Mutating a minibinder against an ADP-ribosylglycohydrolase family protein

The target is an ADP-ribosylglycohydrolase family protein from unclassified Dysgonomonas, possibly just one domain of it.

Target sequence: MASCVIITYIVHRHLANQVVLKSDILSIANEYNSRTTEYIELAYQNNINALALDEYGKIGYTLKTLSAALWAYNYSSDFYSGIRTIIEKGGDADTNGAVTGALLGLKFGLNSIPKSLIKNLVGNDILVNKINSFIALQ

Starting binder: DSAFALVISILKSIVEYARRNGSDDERVREALRTVLFSTFALLAKETGRSPDETERELDSVLDRLQ

A model of the two together, with the target as the first chain:
Amino acid sequence: MASCVIITYIVHRHLANQVVLKSDILSIANEYNSRTTEYIELAYQNNINALALDEYGKIGYTLKTLSAALWAYNYSSDFYSGIRTIIEKGGDADTNGAVTGALLGLKFGLNSIPKSLIKNLVGNDILVNKINSFIALQ
Amino acid sequence: DSAFALVISILKSIVEYARRNGSDDERVREALRTVLFSTFALLAKETGRSPDETERELDSVLDRLQ
Repeated sequence: MASCVIITYIVHRHLANQVVLKSDILSIANEYNSRTTEYIELAYQNNINALALDEYGKIGYTLKTLSAALWAYNYSSDFYSGIRTIIEKGGDADTNGAVTGALLGLKFGLNSIPKSLIKNLVGNDILVNKINSFIALQ
Repeated sequence: DSAFALVISILKSIVEYARRNGSDDERVREALRTVLFSTFALLAKETGRSPDETERELDSVLDRLQ
């Protein structure tokens, strides 16, 4: 699946302390189809409305989610404002927000996540303990 | 759900990177923590999910990483 391959590339570049390159993503996208390439091009335009995130009934929902997350990765100044911008555009906001949050968390780091968001999880210590236990086993 | 498919892909990518490049790097542990907290903190806040719903979704994600 094109979206998974591209997102794996982004993660590996991040972990290697290397810049995510548009040319590499386009090279991957060109191995799949022109639709994948179109969504990548939109993610590199500083015009969120061009992403058409609220368009429904289309194939390529994962491609829209990828383009939303990559757009935010490219243009956001901080974790929470980037996520709010994506969610406020509607569409599959939960999906788009979750993937965007994952990429922006990687970009800006754990300390960039507002403490109030983590404290809302802390209304359920079970979740925090499960996450920490999983991490300890890795 | 397509949200979890891409999040799971991110998490698996982190684990796979660690396997190729040495698994004791604190960067791997911090990256996993960051992704899990950002995903589930956001879901709880922005969607109004109950703690029980969020726990079931977290369990599902962690199980698929095993």

All structures and changes in binding described here come from prediction, not measurement.

Step 1, Ser2Val+Thr34Ala+Ser38Ala, is predicted to improve binding and becomes the reference. In the binder's first helix, Val2 rests on target Thr62, where serine only grazed Thr95. In the second, Ala34 adds target Gly109 to its contacts with Gly105 and Leu110, while Ala38 stays against Phe79 but gives up a hydrogen bond to the Gly101 backbone. Small nonpolar side chains plausibly suit this glycine-rich surface, though no single mutation can be credited.

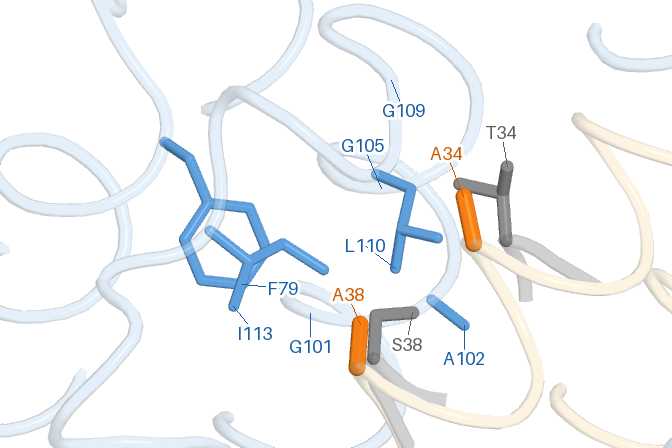
Thr34Ala and Ser38Ala near Phe79, Gly101, Gly105, Gly109 and Leu110, with old side chains gray, new ones orange and target residues blue. In every panel, a dashed line is a polar contact in that particular model; some don't hold up in repeat predictions, and the text doesn't count them.

In step 2, Leu43Tyr scores level with the reference and is not kept. The second-helix leucine touches target Ala98, whereas tyrosine finds no lasting partner, so that contact seems dispensable.

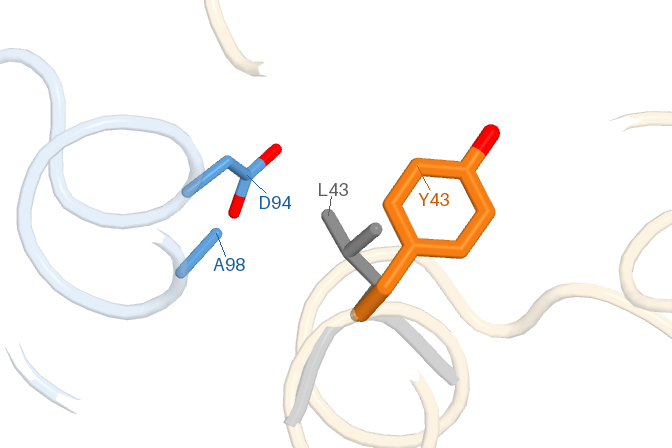
Leu43Tyr beside target Asp94 and Ala98.

Step 3, Lys45Asn, leaves predicted binding about the same and is dropped. Both side chains lie against target Leu117 late in the binder's second helix. Asparagine also hydrogen bonds to that residue's backbone, with no evident net benefit.

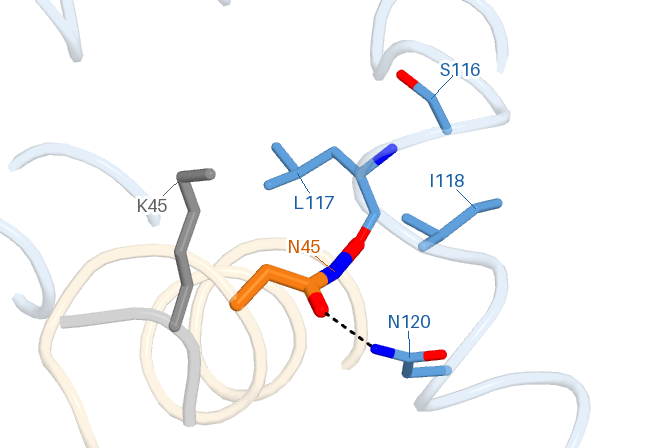
Lys45Asn with target Ser116, Leu117, Ile118 and Asn120.

Val2Ser+Tyr17Phe+Ala38Ser, step 4, scores alongside the reference, which stands. Ser2 loosens the contact with target Thr62, and Ser38 recovers the bond to Gly101. Phe17, in the first helix, loses the hydrogen bond to the target's Leu15 backbone but lies on His12, Leu15 and Ala16. Undoing two step 1 mutations without apparent cost hints that Thr34Ala matters most, although Tyr17Phe clouds the comparison.

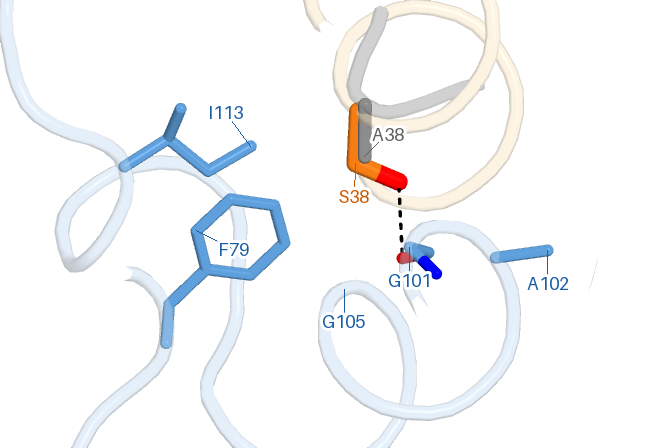
Ala38Ser near target Phe79, Gly101 and Gly105.

Step 5 tries Val7Ala+Arg19Glu+Arg20Leu, with no clear predicted effect, and is set aside. Ala7 no longer reaches target Val99. The two arginines, also in the first helix, only skimmed target Gln138 and His12, which may be why their charges can change so freely.

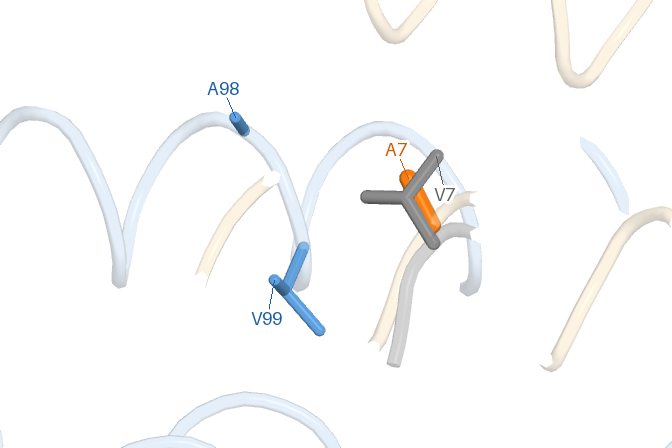
Val7Ala opposite target Ala98 and Val99.

Glu30Val, step 6, is predicted to impair binding and is discarded. Neither residue at this second-helix position holds a steady target contact. Elsewhere, binder Val15 and Leu32 lose target Phe134 while Leu36 gains it, so the contacts give no clear explanation. Valine's weaker preference for helices is one possibility.

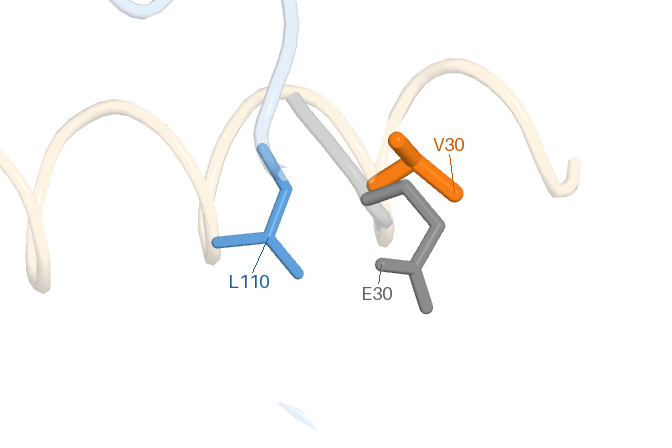
Glu30Val with target Leu110.

In step 7, Ala3Ser+Arg33Pro+Phe37Ala scores far below the reference and is rejected. The variant cannot be placed reliably on the target. In the reference, Ala3 touches target Thr95, Arg33 lies along Leu110 and Ile135 and hydrogen bonds to Asn132, and Phe37 sits among Leu110, Leu121, Val122, Val128 and Ile131. Proline probably disrupts the second helix while alanine vacates that hydrophobic pocket, but the effects cannot be separated.

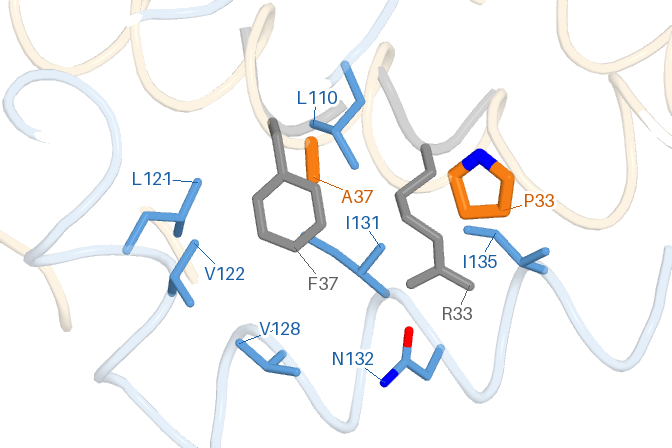
Arg33Pro and Phe37Ala, with the variant laid onto the reference pose, near target Leu110, Leu121, Ile131 and Asn132.

Step 8, Ala3Tyr, makes little predicted difference and is not adopted. Tyrosine meets target Thr95 just as alanine does, suggesting that the start of the first helix has spare room but little to gain from filling it.

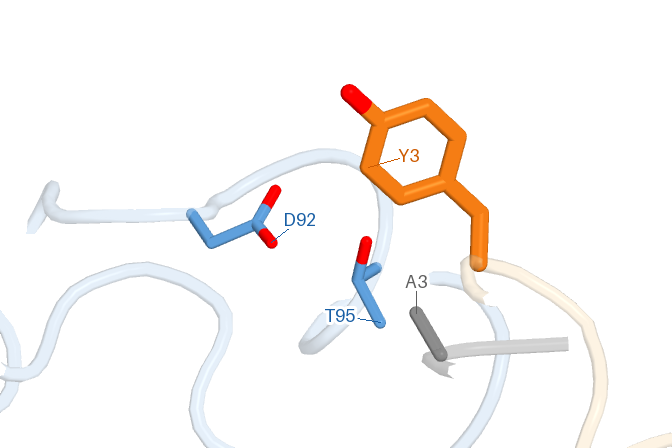
Ala3Tyr beside target Asp92 and Thr95.

Phe37Leu, step 9, scores about even with the reference, so phenylalanine stays. Leucine retains only target Ile131 from the pocket around the ring. Despite those many contacts, an aromatic residue appears unnecessary here when the replacement is still sizeable and hydrophobic.

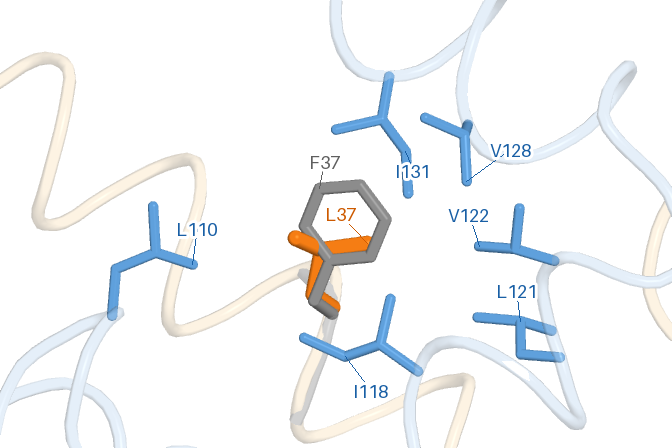
Phe37Leu among target Leu110, Leu121, Val122, Val128 and Ile131.

With Leu6Met+Glu16Asp+Tyr17Arg in step 10, predicted binding holds steady, and the reference is retained. Met6 keeps target Ser3, Thr65 and Val99, trading Cys4 and Thr62 for Leu66. Asp16 loses a marginal contact with target His12, and Arg17 preserves tyrosine's bond to the Leu15 backbone. These look like workable substitutes along the first helix.

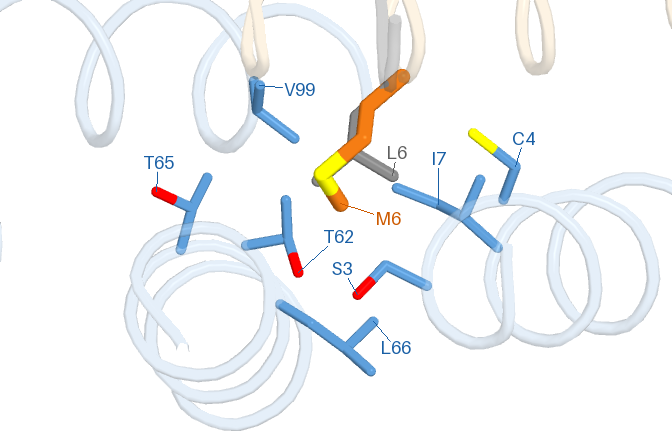
Leu6Met near target Ser3, Cys4, Thr62, Thr65, Leu66 and Val99.

Step 11, Ala5Tyr+Pro51Ala+Thr54Tyr, also scores level and is left behind. Tyr5 settles onto target Cys4, but binder Leu6 loses that same partner. In the third helix, position 51 still only brushes target Asn124 and position 54 still meets Leu127. The added bulk seems mostly to redistribute contacts.

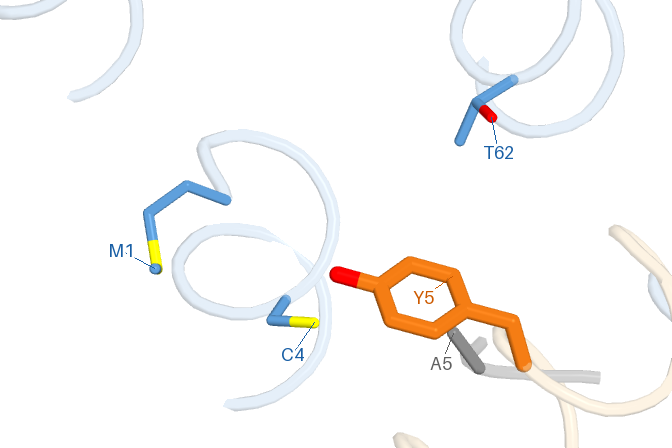
Ala5Tyr near target Met1, Cys4 and Thr62.

Step 12, Phe37Pro+Leu43Phe+Leu58Asn, is predicted to impair binding severely and is abandoned. No dependable bound structure emerges. Besides changing the residue facing target Ala98, it puts proline mid-helix in place of the pocket-filling Phe37, and makes position 58 polar where leucine covered target Leu127, Lys130 and Ile131. Either of those last two changes could be damaging.

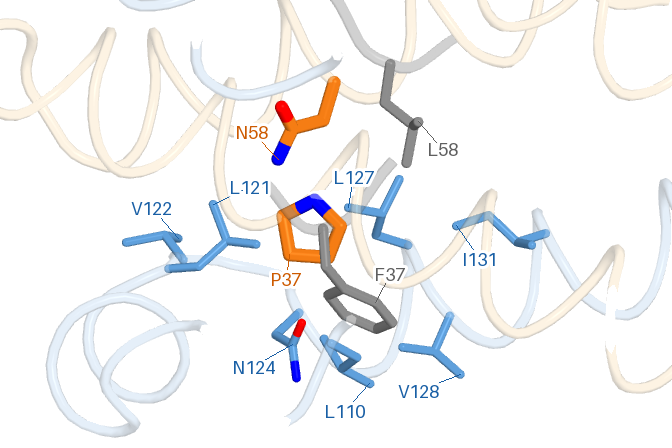
Phe37Pro and Leu58Asn, with target Leu110, Leu121, Leu127, Val128 and Ile131.

Arg19Lys+Leu36Tyr+Leu62Glu, step 13, scores well below the reference, a large drop, and is not kept. Lys19 loses a faint contact with target Gln138. Tyr36 reaches target Phe134 as well as Ile131, while Glu62, in the third helix, leaves Phe134 and forms a salt bridge with Lys130. Binder Phe37 also shifts away from target Leu121 and Val122. The new salt bridge may be poor compensation for disturbed hydrophobic packing.

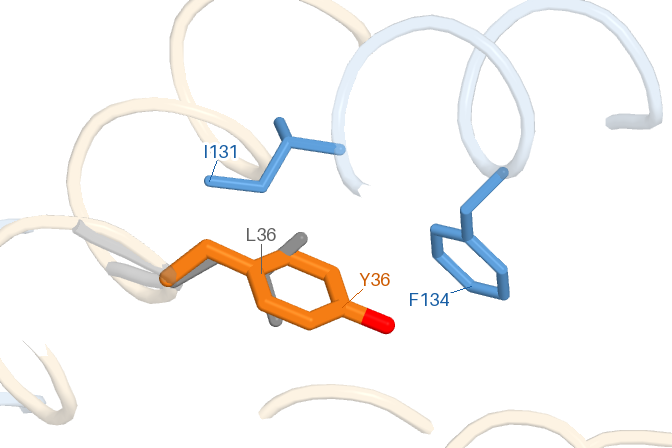
Leu36Tyr against target Ile131 and Phe134.

In step 14, Val2Gln+Ile14Leu+Ala38Phe is predicted to impair binding, so the reference stands. Gln2 keeps target Thr62, and Leu14 adds Val11 to Leu15. Phe38 extends beyond target Phe79 to Ile83, Ala98, Gly101 and Ile113, while binder Ser13 loses contacts with target Thr8 and His12. The ring may crowd a site that accepts alanine or serine, though it is not tested alone.

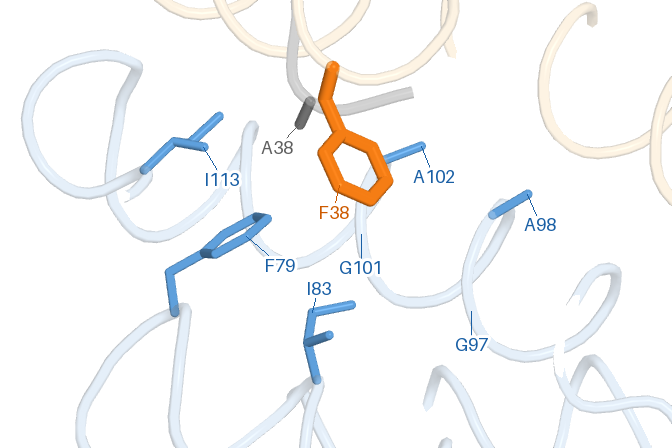
Ala38Phe among target Phe79, Ile83, Ala98, Gly101 and Ile113.

Step 15, Glu46Leu, scores above the reference and replaces it. At the end of the second helix, glutamate lay against target Ile87 and Asp94. Leucine keeps both and adds Gly97. It probably gives Ile87 a better nonpolar partner while removing a negative charge from beside Asp94.

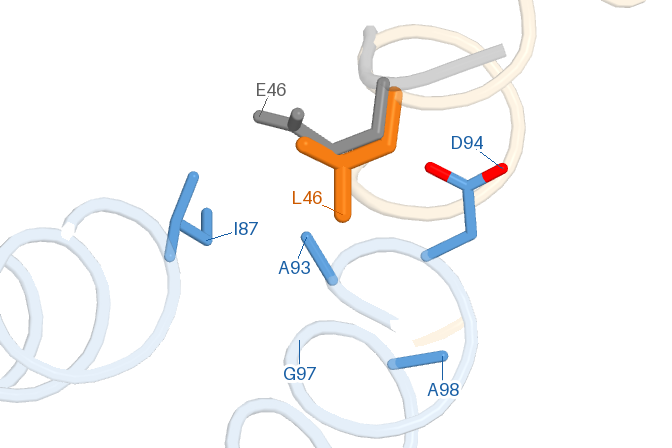
Glu46Leu near target Ile87, Asp94 and Gly97.

Val35Met+Thr39Met+Leu46His, step 16, is predicted to impair binding sharply and is rejected. Met35 adds target Val11 to Ala102 and Leu106, and Met39 presses on Ala98, which threonine hardly reached. His46 loses target Ile87 and Gly97, touching Ala93 and Asp94. The lost leucine contacts and crowding by the methionines are both plausible causes.

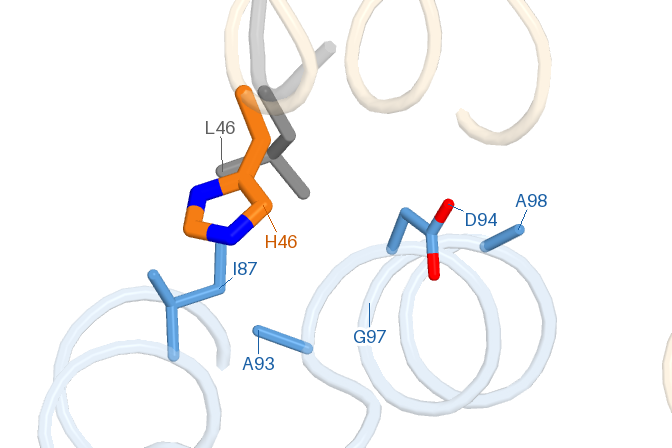
Leu46His with target Ile87, Ala93, Asp94 and Gly97.

Step 17, Ile14Val+Val15Arg+Phe37His, scores below the reference and is dropped. Val14 touches target Val11 as well as Leu15. Arg15 exchanges nonpolar contacts with target Phe134 and Gln138 for a hydrogen bond to Gln138, and His37 keeps only Leu110 and Ile131. Since leucine is tolerated at 37 with even less contact, any cost there more likely reflects histidine's polarity.

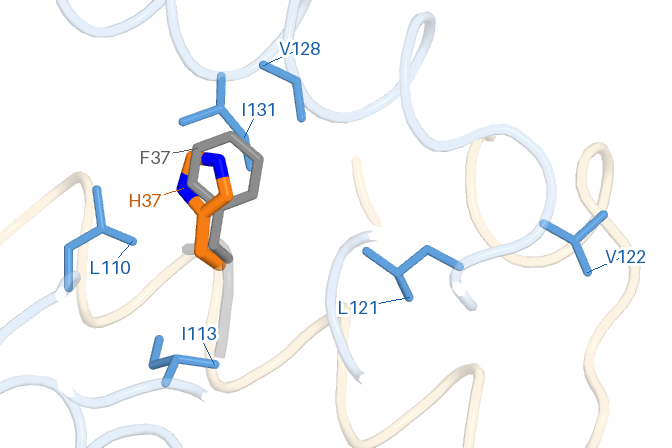
Phe37His among target Leu110, Leu121, Val122, Val128 and Ile131.

In step 18, Val7Ala leaves predicted binding essentially unchanged and is not carried forward. Alanine just grazes target Val99, while binder Ile10 picks up Ala102 and Leu103, perhaps compensating. As in step 5, the valine seems optional.

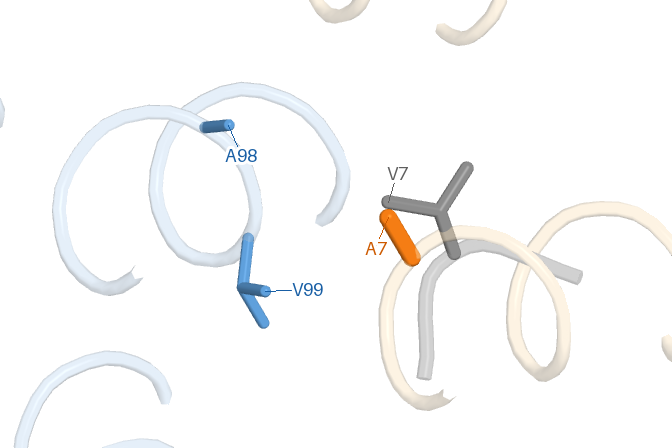
Val7Ala facing target Ala98 and Val99.

The best design is the one from step 15, carrying Ser2Val+Thr34Ala+Ser38Ala+Glu46Leu. It scores above the starting binder, and its interface is modelled with confidence.

Final binder: DVAFALVISILKSIVEYARRNGSDDERVREALRAVLFATFALLAKLTGRSPDETERELDSVLDRLQ

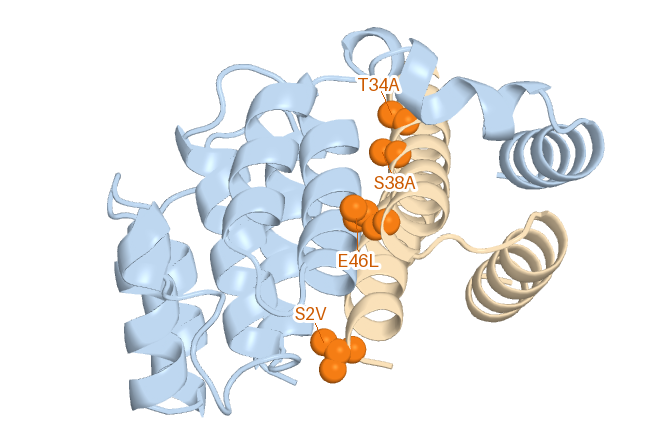
The final complex, with the target pale blue, the binder pale orange and side chains that differ from the start as orange spheres.

For this target, the predictions favor an unbroken second helix with a largely nonpolar face. They favor small residues at binder positions 34 and 38, against target Gly105, Gly109 and Phe79, and a sizeable hydrophobic residue, phenylalanine or leucine, at 37 near target Ile131. The clearest single gain is leucine at 46, beside target Ile87 and Asp94. Binder Leu58 and Leu62, covering target Leu127, Ile131 and Phe134, look worth keeping, as does Arg33, although each is changed only in combination. Binder positions 3, 7, 17, 43 and 45 accept the alternatives seen in the level-scoring variants.

The predictions argue against valine at binder position 30 and, less directly, against proline in the second helix, extra bulk at 35, 38 and 39, and polar replacements at 37, 46, 58 and 62. An added hydrogen bond, salt bridge or wider contact does not by itself mean better predicted binding.